Q: The target is a family 29 glycosyltransferase (sialyltransferase) from Gammaproteobacteria: MNDSEVSAEIKSLIHGRDVALVGNSRKVLGKAFDVDDHDVVIRINGAWDLPKELQDSVGNRIDLLCISGHKKEIDSIVDAVPMIMWMSPKNRDVISENTKKSMHFYPLDSWQNLFTKIGARPSTGCMVVDMVRDIIGDGHLTLYGFDFFEGDSWHTRYSWKKRLKMLFGQEIYTNPHDGKKEAEYIKAALPASQLTIVKP

The starting nanobody, numbered sequentially along its chain, is: EVQLVESGGGLVQPGGSLRLSCAASGFKFSFRAMHWVRQAPGKGLEWIGRILGAGYAKYAPSLKSLVTISRDNSKNTLYLQMNSLRAEDTATYYCVRLVRYGNGIRDSHWGQGTTVTVSS

Modelled complex:
Amino acid sequence: MNDSEVSAEIKSLIHGRDVALVGNSRKVLGKAFDVDDHDVVIRINGAWDLPKELQDSVGNRIDLLCISGHKKEIDSIVDAVPMIMWMSPKNRDVISENTKKSMHFYPLDSWQNLFTKIGARPSTGCMVVDMVRDIIGDGHLTLYGFDFFEGDSWHTRYSWKKRLKMLFGQEIYTNPHDGKKEAEYIKAALPASQLTIVKP
Amino acid sequence: EVQLVESGGGLVQPGGSLRLSCAASGFKFSFRAMHWVRQAPGKGLEWIGRILGAGYAKYAPSLKSLVTISRDNSKNTLYLQMNSLRAEDTATYYCVRLVRYGNGIRDSHWGQGTTVTVSS
């Protein structure tokens, strides 16, 4: 596990290539996008086992799965996808040594740098964009299923719900991500000639 | 029913330029990658390039400097601009919709083709 850079295998997969990254927006439902037409398809989190209606919308090709959780399923996931990358700095110590041999890891230095840049804990999608930006060279990145609930009220819309919970003494969970900062980072991650964002 | 109709072929002199069109119907054109493929007389099929629904195009390396693929999603029309034409560009040109699923092709739809002849 390297703290400062991704493996040569990951670099070879992405450098100079036509890359699609598929996010989690359910707004893709009922549409049939050309995701699987790309040279490389990166998917995140639960996408190793997509429901059929999502497969109809965003295809089912996976060249790389990037995940931040699912530690209980990880042993079976490594057998179900060609390549897998663990993104979160958390829970790396509970993945078995044998399973780690079948995995790639998002560099911890990259995570720390990204955290500093956006001022909040990065989402899986944001971490993948950061990783791809660093190694894609003259390639092209196309985003599908990114709806950018950034500052357009994800945090703001739920703040009134948090105030009600505080007034009534309920436990409050803070949002660990800054959607506005992430959207700004993602949209500026590559020159416009190298980045396409498909409206979900 | 998917329909693809190419047009704009014809006789052109070496060094000339030509723009082919493909009118598409029967599917959500703006969501789908579209391809241009050609077949010279007596030869196999040659992939020219493709353009994604969002407009990002990719080309066969040998043709990258000679052709430009574009689309107008409001008109459901695919275009192929060819410049500096040579005799070896003589071919029937096909507009193709490939429906990919995983690493394979689930379905394909071809137009009837339009013929380009490059001759002095």

A: All structures and binding outcomes here are computed predictions, not experimental measurements.

Q: The first design combines F31Q and A54W. In CDR1, F31 rests against target K31, A32 and F33 and shares a backbone hydrogen bond with D34; in CDR2, A54 grazes target T196 and V198. Is it worth synthesizing for tighter binding?

A: No, it is predicted to bind far worse, with no reliable placement on the target. Lost aromatic packing or crowding by tryptophan could be responsible. The start remains the working design.

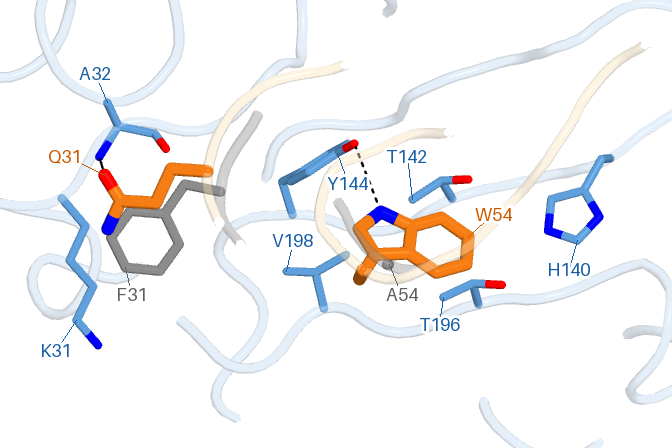
F31Q and A54W appear near target K31, A32, T196 and V198, with old side chains gray, new ones orange and target residues blue. Throughout, dashed lines are the polar contacts of just the one model drawn; the description keeps to bonds found in a majority of the models.

Q: N103 in CDR3 only brushes target R61. Does N103E make a worse binder?

A: Yes, far worse in the prediction. Glutamate might seem to suit arginine, but no convincing complex forms. Nearby acids such as target D63 may repel it.

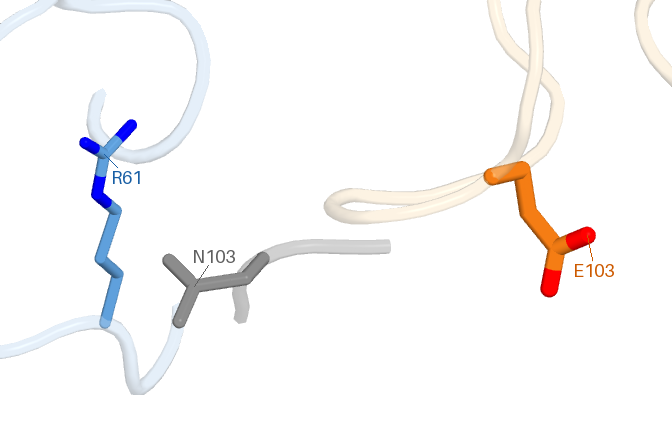
N103E is overlaid on the earlier pose beside target R61.

Q: Y56 in CDR2 lies against target D18 and H140, while Y101 in CDR3 hydrogen-bonds to target Q55 and N60. Is Y56S with Y101L a gain, a loss or neutral?

A: A large predicted loss, leaving the new contacts uncertain. Two aromatic rings disappear together, so neither substitution can be blamed alone.

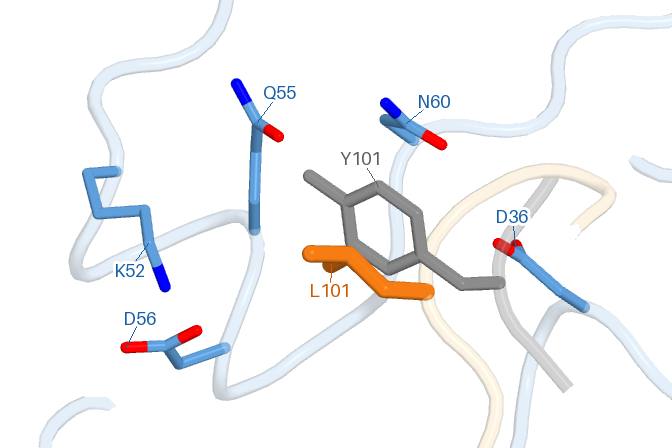
Y101L is shown with target Q55 and N60.

Q: The backbone of G102 in CDR3 hydrogen-bonds to target D36 and N60. How does G102S alter recognition?

A: Modelled recognition worsens sharply, and no dependable pose emerges. The loop may need glycine's small size or unusual backbone angles to make those bonds.

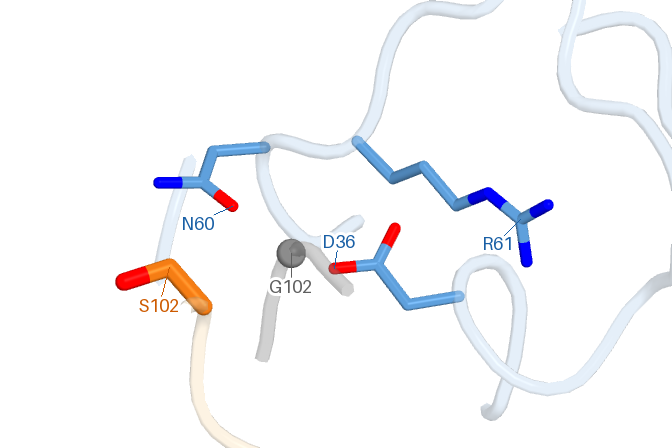
G102S is overlaid on the earlier pose near target D36, N60 and R61.

Q: R32 in CDR1 hydrogen-bonds to the backbone of target A32. Claim: R32L improves on the working design. Agree or disagree?

A: Disagree; it is expected to bind worse. Its placement is uncertain, but leucine's side chain cannot donate that bond, which may explain the loss.

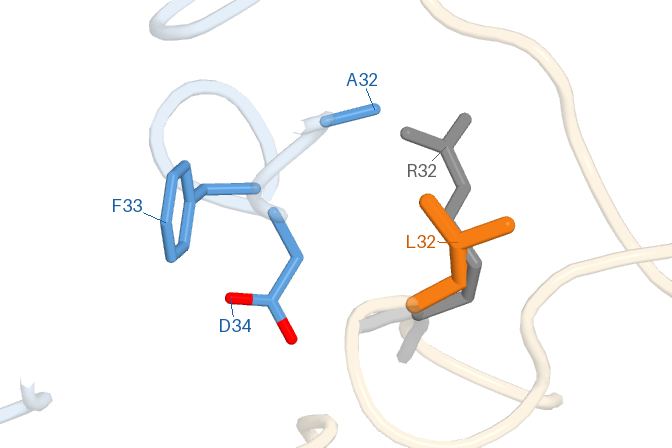
R32L is shown with target A32, F33 and D34.

Q: Does R32F, replacing the same partner of target A32, disrupt association?

A: Yes, predicted association suffers badly, with no trustworthy pose. Phenylalanine also lacks a side-chain donor, and probably suits this acidic neighbourhood less than arginine does.

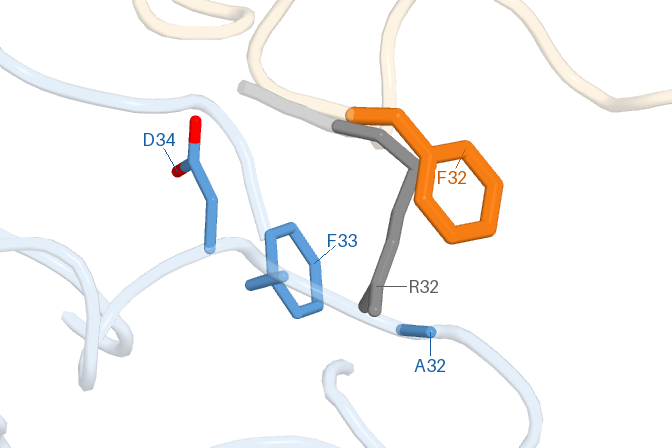
R32F appears beside target A32, F33 and D34.

Q: Y56N alone replaces the ring lying against target D18 and H140. Is it worth making?

A: No, computed binding is far worse, and the nanobody finds no clear position. Asparagine is probably too small to replace tyrosine's broad packing surface.

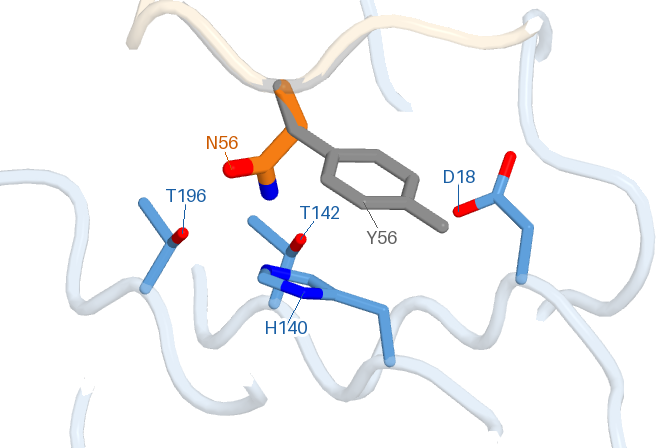
Y56N is overlaid on the earlier pose near target D18 and H140.

Q: H35 in CDR1 just reaches target D37. Is the binder worse after H35K?

A: Yes, it is predicted to be far worse, with no credible complex. So slight a contact does not explain this; histidine may instead support the nanobody's own loops.

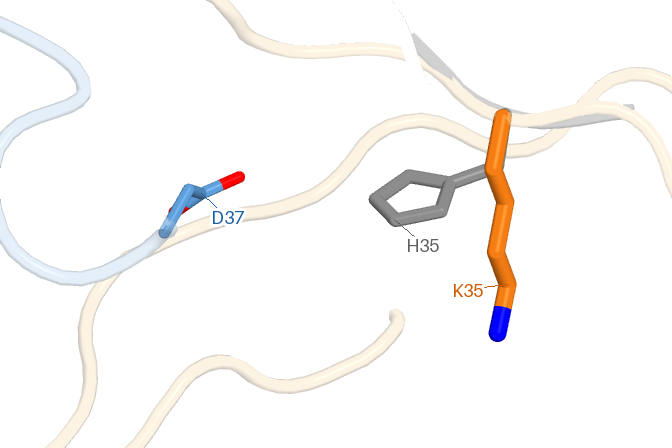
H35K is overlaid on the earlier pose beside target D37.

Q: N103Y replaces the asparagine that brushes target R61. Gain, loss or neutral?

A: A predicted gain, and N103Y enters the working design. Tyrosine packs against target R61 and D63 and hydrogen-bonds to D63 and the I62 backbone. It likely supplies reach and a donor without glutamate's negative charge.

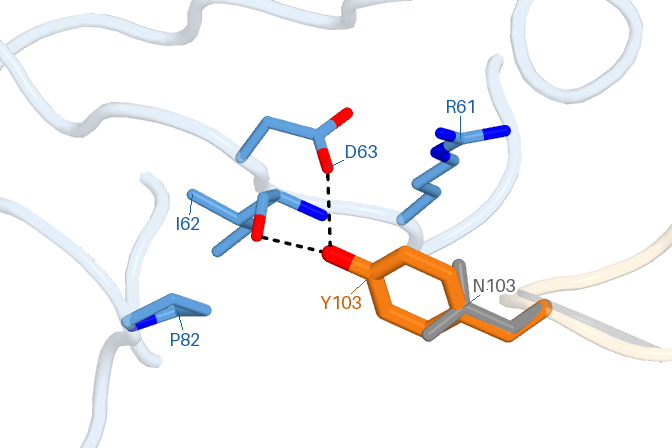
N103Y is shown with target R61, I62, D63 and P82.

Q: R50 in CDR2 forms a salt bridge with target D18. Binder Y101 now lies against target Q55, G59 and N60, hydrogen-bonding to Q55. How does R50K with Y101L alter recognition?

A: Predicted recognition worsens greatly, and the pose is unresolved. Lysine keeps the charge but may miss arginine's bonding geometry, though this pair does not isolate either substitution.

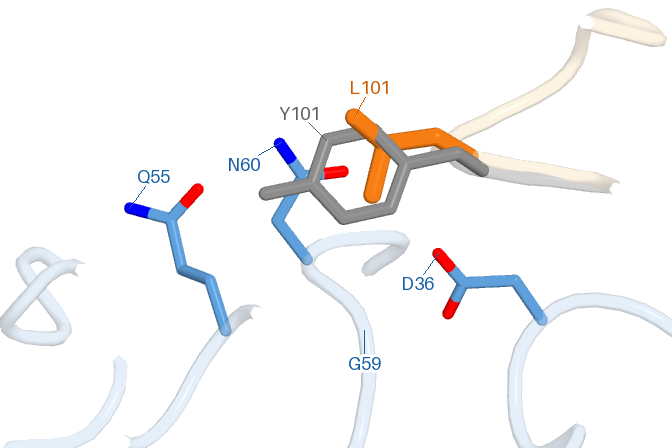
Y101L appears among target D36, Q55, G59 and N60.

Q: Y101S alone removes that ring from target Q55, G59 and N60. I claim it beats the working design. Do you agree?

A: I disagree; modelled binding is far worse, without a reliable arrangement. Serine retains a hydroxyl but is probably too short to cover this patch.

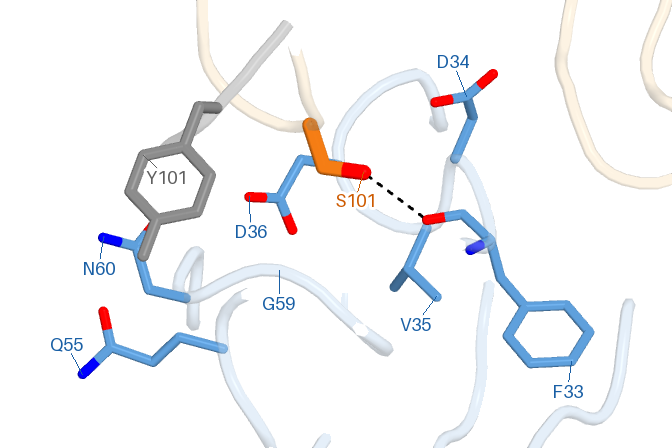
Y101S is shown with target D36, Q55, G59 and N60.

Q: G53 in CDR2 hydrogen-bonds through its backbone to target D34. Does G53R disrupt association?

A: Yes, severely in the prediction, and no contacts can be trusted. Despite the complementary charge, arginine probably has no room where the backbone approaches so closely.

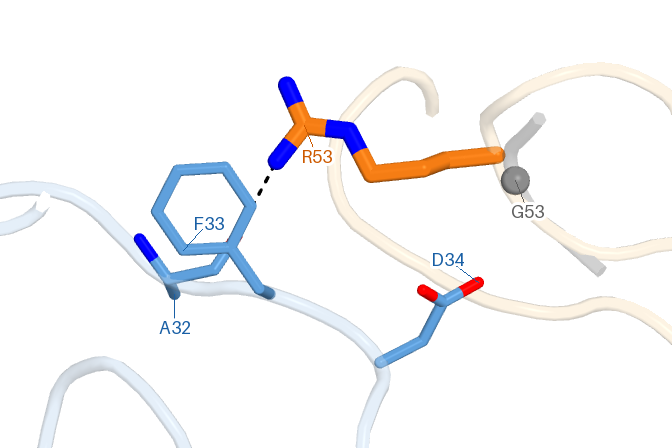
G53R appears near target A32, F33 and D34.

Q: Binder R32 now hydrogen-bonds to the backbones of target A32 and F33, leans on D34 and forms a salt bridge with D37. Is R32Y worth synthesizing?

A: Probably not; predicted binding looks unchanged, so R32 stays. Tyrosine only skims target D34, and binder A33 loses its backbone bond to that residue. The contacts do not explain this tolerance. The hydroxyl may help, or binder Y103, absent from the leucine and phenylalanine designs, may compensate.

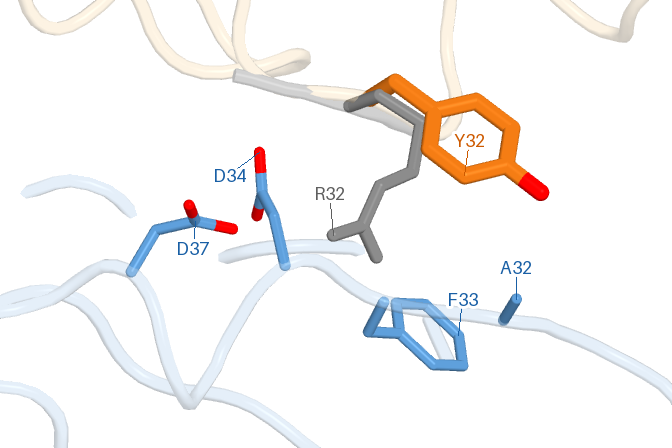
R32Y is shown with target A32, F33, D34 and D37.

Q: Binder F31 still rests against target K31, A32 and F33, with its backbone bond to D34. Is the binder worse after F31E?

A: No, it is predicted to bind better, and F31E joins the working design. Glutamate packs only against target A32, while binder R32 loses its bonds to target A32 and F33 and its packing against D34. These contacts do not account for the gain. Attraction to target K31 is possible, though no salt bridge appears.

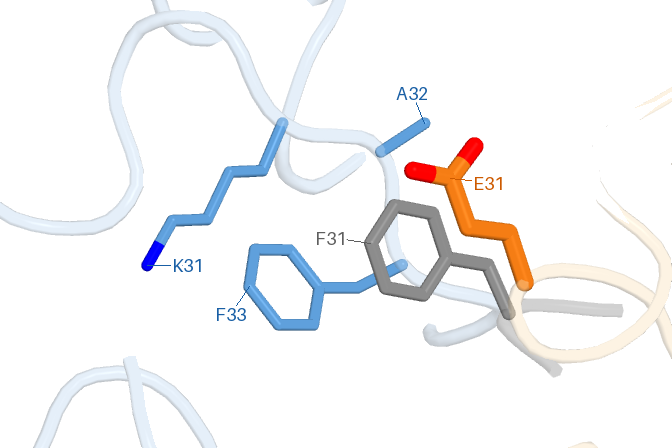
F31E appears beside target K31, A32 and F33.

Q: Binder Y103 packs against target R61 and D63 and hydrogen-bonds to I62 and D63. How would you label Y103V: gain, loss or neutral?

A: A large computed loss, with no settled pose. Valine is short and has no hydroxyl, so it likely forfeits both reach and hydrogen bonding.

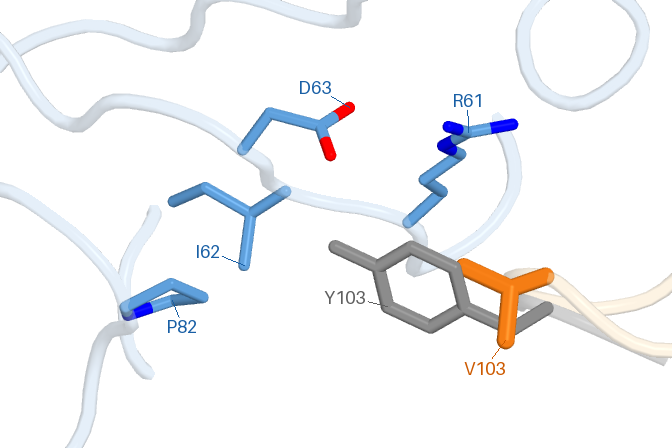
Y103V is shown with target R61, I62, D63 and P82.

Q: In CDR3, L98 grazes target D37, while Y101 covers target Q55, G59 and N60 and bonds to Q55. How does L98I with Y101L alter recognition?

A: Predicted recognition improves, and both are kept. I98 still only grazes target D37; L101 packs against target G59 and N60 and gives up Q55. Leucine may provide bulk that serine lacks, and isoleucine may adjust the loop, but neither earns separate credit. The earlier losses involving Y101L may therefore owe more to Y56S and R50K.

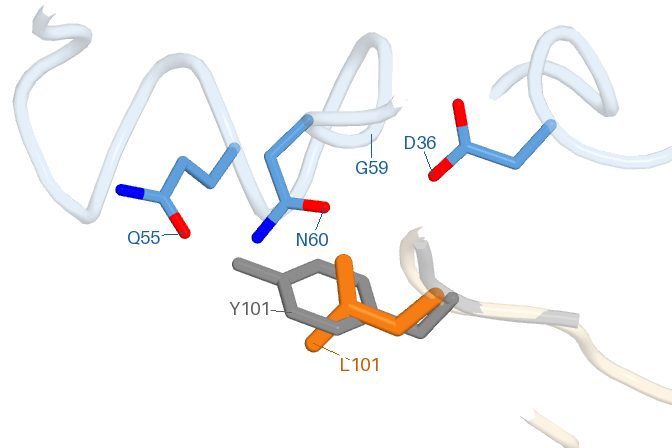
Y101L is shown beside target D36, Q55, G59 and N60.

Q: Binder R50 retains its salt bridge with target D18. Claim: R50Q makes a better binder. Agree or disagree?

A: Disagree; it is expected to bind far worse, so R50 stays. Glutamine merely brushes target D37 and the nanobody shifts. Binder E31 loses a hydrogen bond it makes to the target A32 backbone in the working design, and Y103 stops packing against target D63. The salt bridge probably anchors the whole orientation.

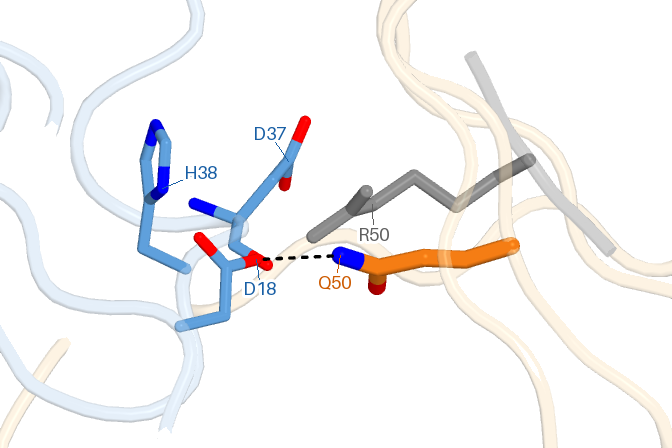
R50Q appears with target D18, D37 and H38.

Q: Which design is best overall?

A: The one carrying F31E, L98I, Y101L and N103Y. It is predicted to bind far better than the start, with moderate confidence in its interface: EVQLVESGGGLVQPGGSLRLSCAASGFKFSERAMHWVRQAPGKGLEWIGRILGAGYAKYAPSLKSLVTISRDNSKNTLYLQMNSLRAEDTATYYCVRIVRLGYGIRDSHWGQGTTVTVSS

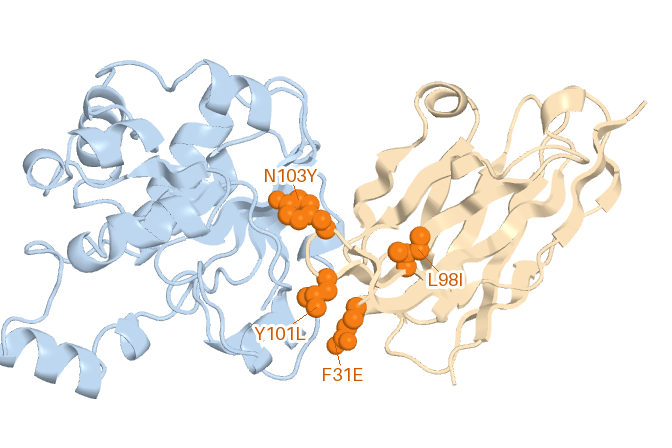
The final complex shows the target in pale blue and the binder in pale orange, with the F31E, L98I, Y101L and N103Y side chains as orange spheres.

Q: What does this target want from a binder?

A: The predictions favor well-placed positive charges against its aspartates: binder R50 and K58 pair with target D18 and D39, and binder R100 lies against target D36 and D37. They favor tyrosine at binder position 56, against target D18 and H140, and at 103, reaching target R61, I62 and D63. Leucine suits 101, at least alongside I98, and glutamate is preferred to phenylalanine at 31.

They also favor keeping binder glycines 53 and 102, whose backbones bond to the target. They argue against neutralizing R50, putting small side chains at 56, 101 or 103, or placing purely hydrophobic ones at 32. Adding a charge merely because an opposite one lies nearby is also risky, as N103E, H35K and G53R suggest.